User: The target is a DUF3168 domain-containing protein from Aeromonas.

Target sequence: MIEAAIIKTIKTCYSNAYLGFLPEGTSNGVVVSVLSTRALPLLKRTELRRRDAIINLKIFGASVIEAKDIQHKLMRLFDGVKIDVDARGYRYEMVINVVNANDMFLGTDKFSQLDISVIYYEYPII

Starting nanobody, numbered sequentially along its chain: DVQLVESGGGLVQPGGSLRLSCAASGRPVSDLTMGWFRQAPGKEREFVVAIISDGATIDAVSLEGRFTISRDNAKNTVYLQINSLRPEDTAVYYCASKDATSEPVLTQPDGFDYWGQGTLVTVSS

A model of the two together, with the target as the first chain:
Amino acid sequence: MIEAAIIKTIKTCYSNAYLGFLPEGTSNGVVVSVLSTRALPLLKRTELRRRDAIINLKIFGASVIEAKDIQHKLMRLFDGVKIDVDARGYRYEMVINVVNANDMFLGTDKFSQLDISVIYYEYPII
Amino acid sequence: DVQLVESGGGLVQPGGSLRLSCAASGRPVSDLTMGWFRQAPGKEREFVVAIISDGATIDAVSLEGRFTISRDNAKNTVYLQINSLRPEDTAVYYCASKDATSEPVLTQPDGFDYWGQGTLVTVSS
């Protein structure tokens, strides 16, 4: 699943990255979720299906400054990169851009967030 | 401490290819994030490509896939293969390393702890 590849990439600069929600007993970290996904039609018989995803990163820090620092790290990591990575038995070839950044500090849930566009192929590892 | 020595730079023709080497000592390259950066005259140091300890790679999209990193653990060396060379690729190329567990961003120069001296690549028109 593409979220595993994204989590693995986040962990190159921030260790507390999680799928879907923060674990019990954890108050800080980056939560990865898919907002949307689609598969593009195959153009050639031998090509794997190209996929587009919009992935949301919710960033919970111990302070506003910490959450913003993590947000800026992830913006610098993901904007305009091609990433080749193995995760959970699949190889991912991904092209990633940052498409939105905002914050929610005025509600009961306080976080920074980042949306990334991920265009990718997924290959089984033998 | 890690020491890095780049080699393989030189004068090349447009459309040509070149392979740069970075020999590492002090720690196995398989335990590090290894990266290539470049600095053209009058410009800031620019991220090219990196390989992390498990073999995953991260490339700058702006370089159009012309730059490929590889690693030979037995020789403790990383390589940069540069294809379809253009005059704008003229720069000093730097090898750099960071601890695989450190938190600085691997696409930024300030994320790396150890640097080589650089090797000059000149693409003549």
């Amino acid at each position: 699943m593409i979220e595993a590849a994204i989590i693995k990439t986040i962990k190159t600069c921030y260790s507390n990255a999680y799928l879907g929600f923060l674990p019990e007993g954890t108050s800080n970290g980056v939560v990865v979720s898919v907002l949307s996904t689609r598969a593009l039609p195959l153009l050639k018989r031998t090509e794997l299906r190209r996929r587009d995803a919009i992935i949301n990163l919710k960033i919970f820090g111990a302070s506003v400054i910490e959450a913003k620092d993590i947000q800026h790290k992830l913006m610098r990591l993901f904007d305009g990169v091609k990433i080749d990575v193995d995760a959970r038995g699949y190889r991912y070839e991904m092209v990633i851009n940052v498409v939105n950044a905002n914050d929610m500090f005025l509600g009961t849930d306080k976080f920074s967030q980042l949306d990334i566009s991920v265009i990718y192929y997924e290959y089984p590892i033998i | 401490d890690v020491q890095l020595v780049e080699s393989g730079g030189g004068l090349v023709q447009p459309g040509g290819s070149l392979r740069l080497s970075c020999a590492a000592s002090g720690r196995p390259v398989s335990d590090l994030t290894m990266g290539w950066f470049r600095q053209a005259p009058g410009k800031e140091r620019e991220f090219v490509v990196a390989i992390i300890s498990d073999g995953a790679t991260i490339d700058a999209v702006s370089l159009e896939g012309r730059f490929t990193i590889s690693r030979d653990n037995a020789k403790n060396t990383v390589y940069l293969q540069i294809n379809s060379l253009r005059p704008e690729d003229t720069a000093v190329y730097y090898c750099a390393s960071k601890d695989a567990t450190s938190e600085p961003v691997l696409t930024q120069p300030d994320g790396f702890d150890y640097w080589g001296q650089g090797t000059l690549v000149t693409v003549s028109s």

All the structures and binding effects discussed here are computer predictions, with no laboratory measurement behind them.

The first step pairs D54->I in the binder's CDR2 with T107->R in CDR3. D54 forms a salt bridge with the target's K8, and T107 hydrogen-bonds to the backbone of target R76. What happens?

Advisor: The pair is predicted to bind far worse, so the starting design remains the running best. The model cannot place the variant reliably. Isoleucine cannot form a salt bridge, and arginine may be repelled by R76, but either replacement could be responsible.

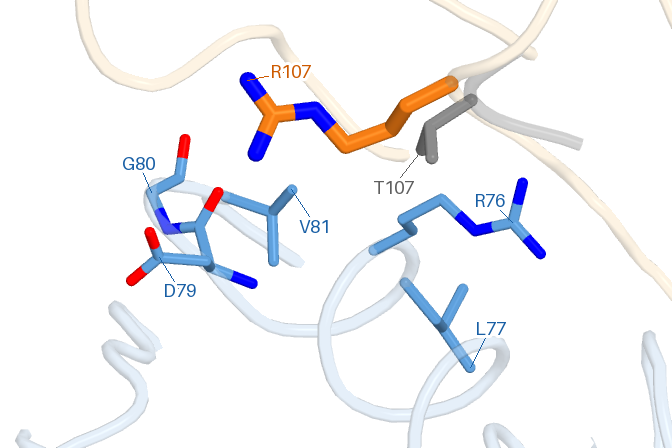
T107->R overlaid on the earlier pose near target R76, L77 and D79, with the old side chain gray, the new one orange and target residues blue. Each close-up shows one of several predicted models, with close polar atoms joined by dashes; the text goes by what most predictions agree on, which may be fewer bonds.

User: What about Q108->W in CDR3? The glutamine rests against the target's R76.

Advisor: That is expected to hurt badly, and it is dropped. No dependable binding arrangement emerges. Tryptophan can stack on arginine, but its rigid rings may not fit where the slimmer glutamine does.

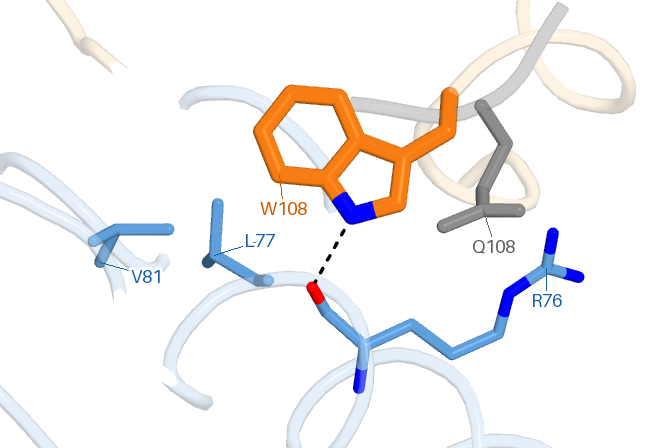
Q108->W with target R76, L77 and V81.

User: S102 in CDR3 only grazes the target's T12. How does S102->L fare?

Advisor: It is predicted to weaken binding greatly, and serine stays. The variant's position on the target is uncertain. With so little contact to lose, the problem may be the loop's shape or a lack of room.

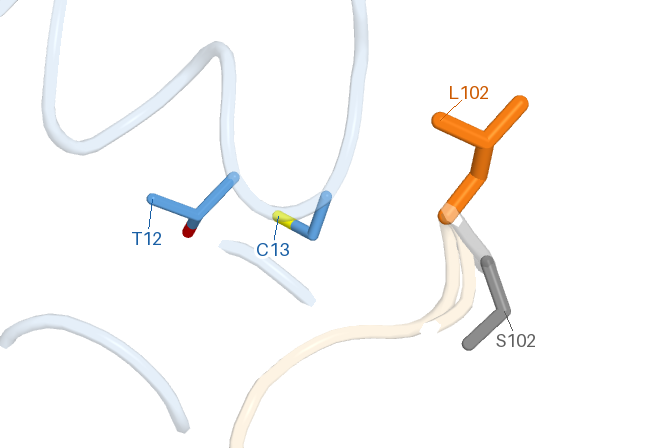
S102->L with target T12 and C13.

User: And S102->F, replacing that same serine at the edge of T12?

Advisor: Phenylalanine is also predicted to bind far worse and is discarded. It yields no trustworthy complex either. The two results suggest that this loop position tolerates large hydrophobic side chains poorly.

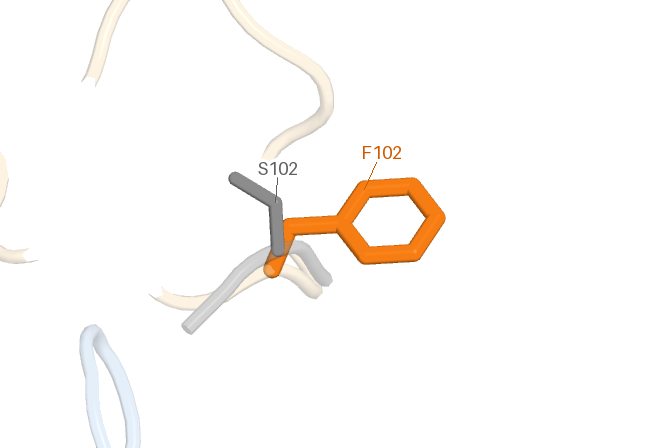
S102->F, with no target residue near enough to be drawn.

User: D59 in CDR2 lies against the target's K82, and their backbones share a hydrogen bond. What does D59->P do?

Advisor: It is predicted to impair binding severely, leaving the running best unchanged. No reliable placement is found. Binder residues 57, 59 and 61 bond to the backbone of a target strand at D84, K82 and G80. Proline lacks an amide hydrogen and restricts the backbone, so it probably disrupts this pairing.

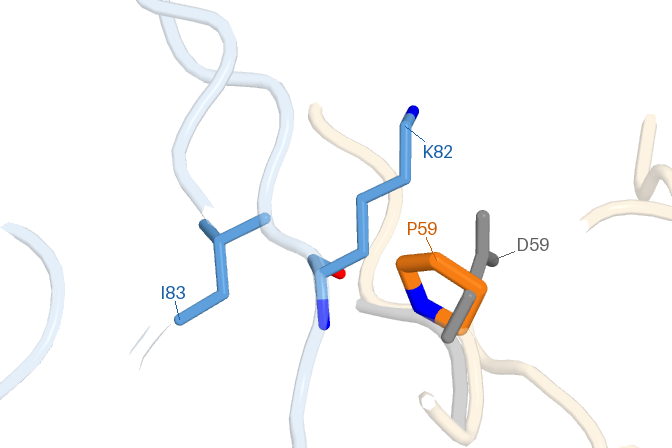
D59->P overlaid on the earlier pose, with target K82 and I83.

User: V105 in CDR3 sits against K73, R76 and L77 on a target helix. What comes of V105->D?

Advisor: The variant is predicted to bind far worse and is set aside. Aspartate touches R76 and forms a salt bridge with it, but loses K73 and L77. The charge pair apparently cannot replace valine's nonpolar fit against leucine and the carbon stems of the basic residues.

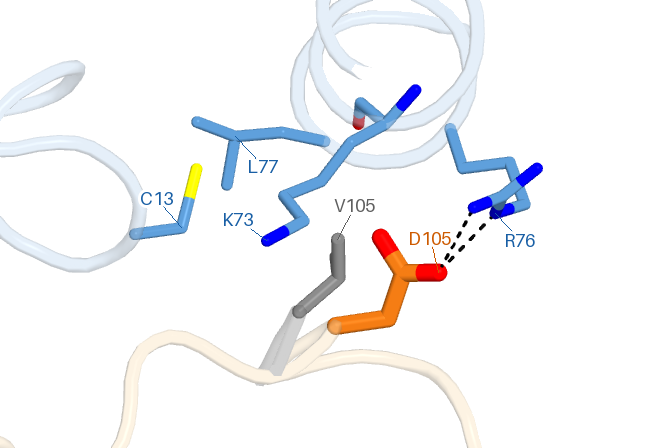
V105->D with target C13, K73, R76 and L77.

User: How about K98->N in CDR3, where the lysine just brushes the target's T12?

Advisor: This is predicted to improve binding, and it becomes the running best. Asparagine makes no consistent contact with the target, and the binder's I52 loses its contact with T12. The contacts do not explain the gain.

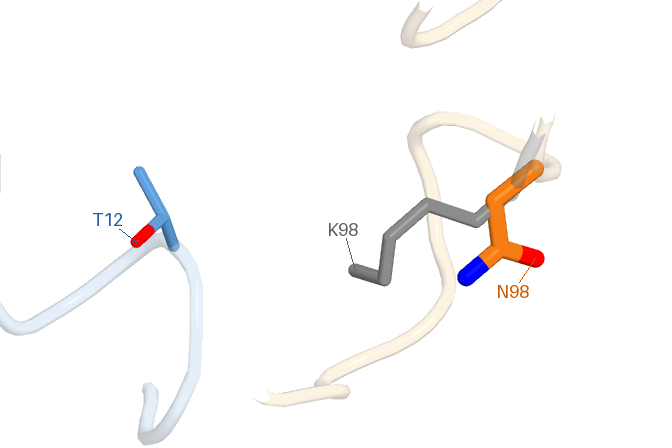
K98->N with target T12.

User: The next step combines S102->G and L106->E in CDR3. S102 now has no lasting target contact, while L106 leans on the target's T12. What is the result?

Advisor: Together they are expected to hurt greatly, and neither is kept. The complex is too uncertain to read contacts from. Glycine may loosen the loop, and glutamate puts a charge where a nonpolar contact was, but their effects cannot be separated.

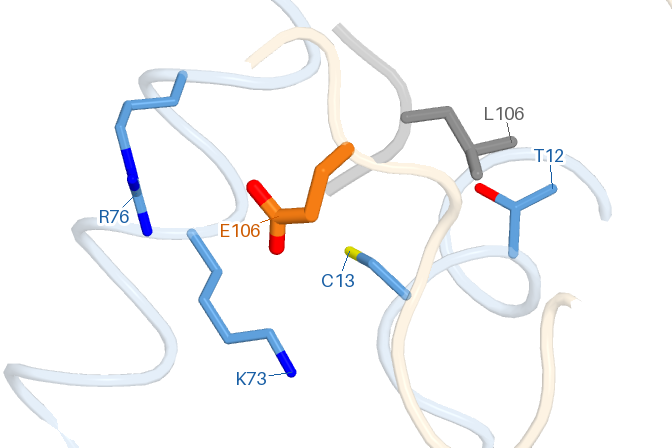
L106->E overlaid on the earlier pose, with target T12, C13, K73 and R76.

User: In the running best, D59 keeps its backbone bond to the target's K82 and lies near the similarly charged target D84. What about D59->R?

Advisor: Arginine is predicted to weaken binding sharply, so aspartate stays. The backbone bond survives and R59 lies against K82, but this brings two positive charges together. That repulsion plausibly costs more than the one near D84.

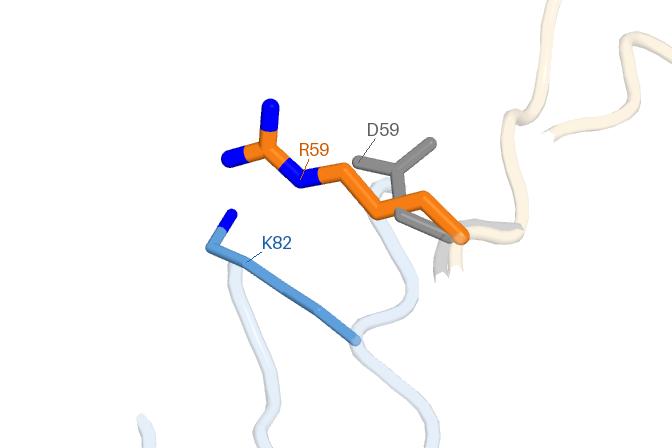
D59->R with target K82.

User: A56 in CDR2 touches the target's V85. How does A56->V do?

Advisor: It is predicted to bind worse and is not carried forward. Valine keeps V85 and also reaches the target's K8, so added contact alone is not enough. Its branch close to the backbone may fit awkwardly here.

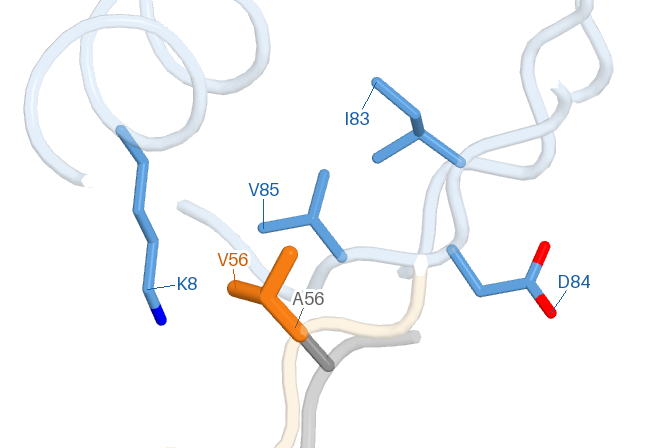
A56->V with target K8, I83, D84 and V85.

User: What happens with V105->I, given valine's contacts with target K73, R76 and L77?

Advisor: It is predicted to impair binding, and valine stays. Isoleucine holds K73 and R76 but loses L77, while the backbone of the binder's E103 loses its hydrogen bond to K73. The extra carbon may shift the loop out of a snug fit.

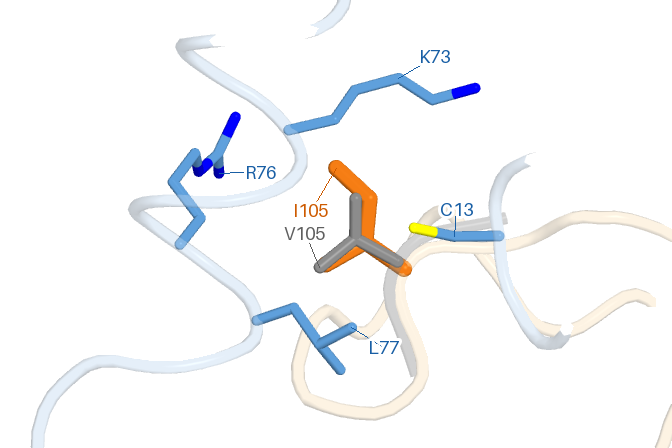
V105->I with target C13, K73, R76 and L77.

User: Now take T57->A in CDR2 with S102->I in CDR3. T57 makes a backbone hydrogen bond with the target's D84, and S102 has no regular target contact. How do they fare?

Advisor: The combination is predicted to bind far worse and is dropped. It has no well-defined position on the target. Alanine can still form backbone bonds, though it favors strands less than threonine, and isoleucine puts hydrophobic bulk at 102 again. Either could contribute.

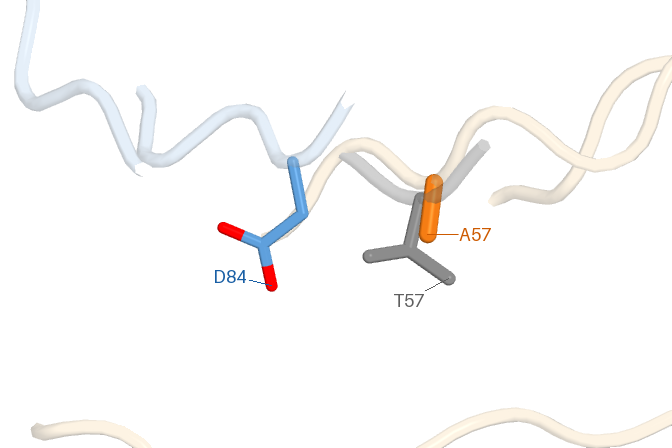
T57->A with target D84.

User: What does D59->P do now that the binder carries N98? The aspartate still bonds to the backbone of target K82 and sits near D84.

Advisor: Again it is expected to hurt badly, and the running best stands. The model finds no convincing complex. Seeing this in both backgrounds supports the idea that strand pairing needs an ordinary backbone here.

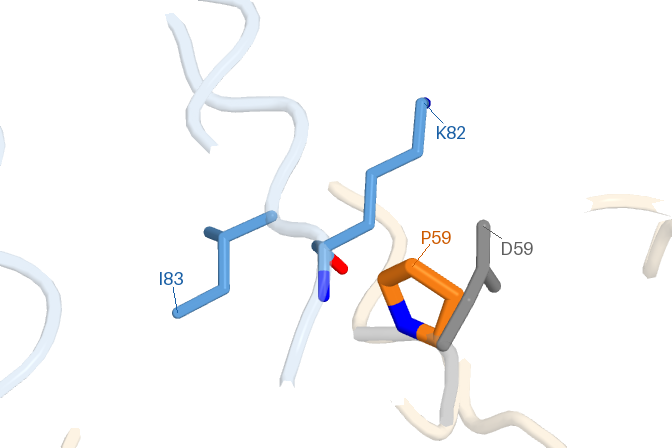
D59->P overlaid on the earlier design's pose, beside target K82 and I83.

User: P104 in CDR3 lightly touches the target's T12 and C13. What about P104->G?

Advisor: Glycine is predicted to strengthen binding, so the design with N98 and G104 becomes the running best. G104 has the same faint contacts, and the binder's E103 loses a contact it has picked up with target Y14. Nothing there explains the gain, though a freer backbone might let the loop settle more comfortably.

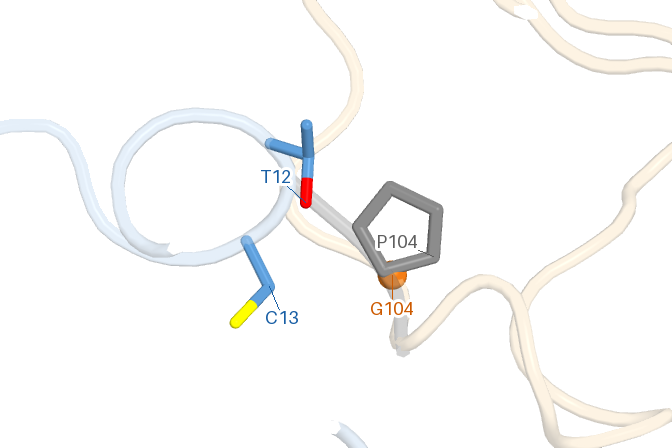
P104->G with target T12 and C13.

User: Consider S30->D in CDR1 with V105->P. S30 makes no persistent target contact, and V105 still lies against target K73, R76 and L77. What follows?

Advisor: The pair is predicted to bind worse, and neither replacement is kept. D30 also stays clear of the target, while P105 only skims C13, K73 and R76 and loses L77. The looser fit at 105 is a likely cause, although an effect of D30 cannot be excluded.

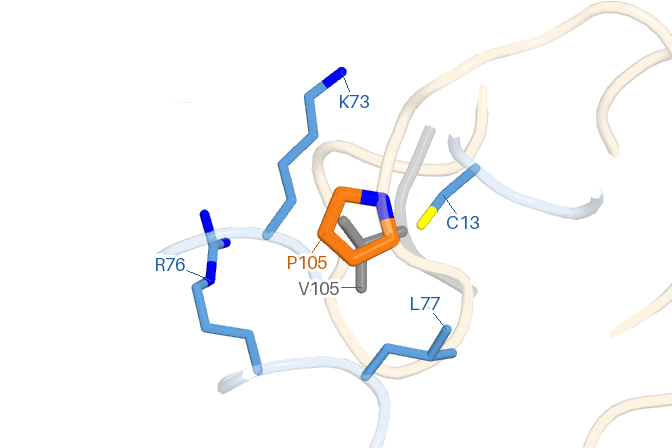
V105->P with target C13, K73, R76 and L77.

User: How about A56->F together with N98->K? A56 touches the target's V85, and N98 has no stable target contact.

Advisor: This pair is predicted to improve binding and becomes the running best. F56 spans target K8, T12 and V85, while the restored K98 grazes T12. The binder's G104 gains a backbone hydrogen bond with T12, T107 meets L77, and E103 regains Y14. Meanwhile, D54 loses its salt bridge with K8, and E103 its backbone bond to K73. The ring may bridge the target's helix and strand in a way valine cannot, but this step does not isolate its contribution.

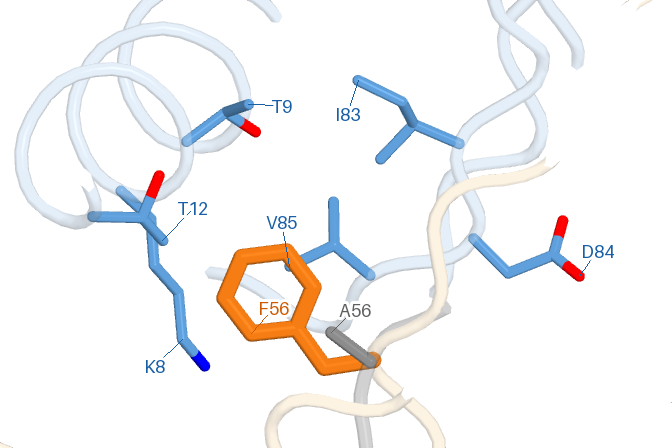
A56->F with target K8, T9, T12, I83, D84 and V85.

User: Which design is best overall, and what does this target want from a binder?

Advisor: The best carries A56->F and P104->G, with position 98 back to lysine. It is predicted to bind far better than the start, with a confidently modelled interface.

Its sequence is: DVQLVESGGGLVQPGGSLRLSCAASGRPVSDLTMGWFRQAPGKEREFVVAIISDGFTIDAVSLEGRFTISRDNAKNTVYLQINSLRPEDTAVYYCASKDATSEGVLTQPDGFDYWGQGTLVTVSS

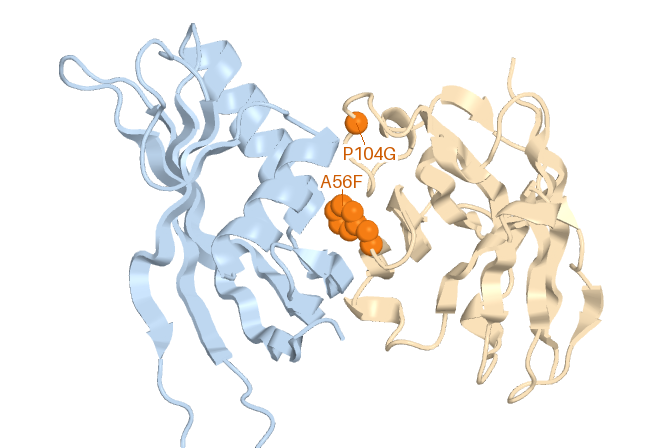
The whole final complex, with the target pale blue, the binder pale orange and the side chains that differ from the start as orange spheres.

The predictions favor two contact regions. In the first, the binder's T57, D59 and framework V61 pair through their backbones with target D84, K82 and G80. Nonpolar I58 and V61 cover V81 and its neighbors, and aromatic F56 reaches K8, T12 and V85. This stretch appears to need an intact strand backbone, with aspartate preferred to proline or arginine at 59. Valine at 56 is disfavored.

In the second, CDR3 lies across the target's helices. The predictions favor glycine over proline at 104 and a compact, nonpolar valine at 105, touching target K73, R76 and L77. Every replacement at 105 loses L77. The best design also keeps L106 against T12, polar T107 and Q108 at R76, and E103 hydrogen-bonded to S15, though these preferences are less fully explored.

The predictions argue against large hydrophobic residues at 102, tryptophan at 108, and aspartate or isoleucine at 105. Charges at 106 and 107 are disfavored only as parts of paired replacements. Overall, they favor preserving the strand pairing and the close nonpolar fit on the helices over simply adding salt bridges or bulk.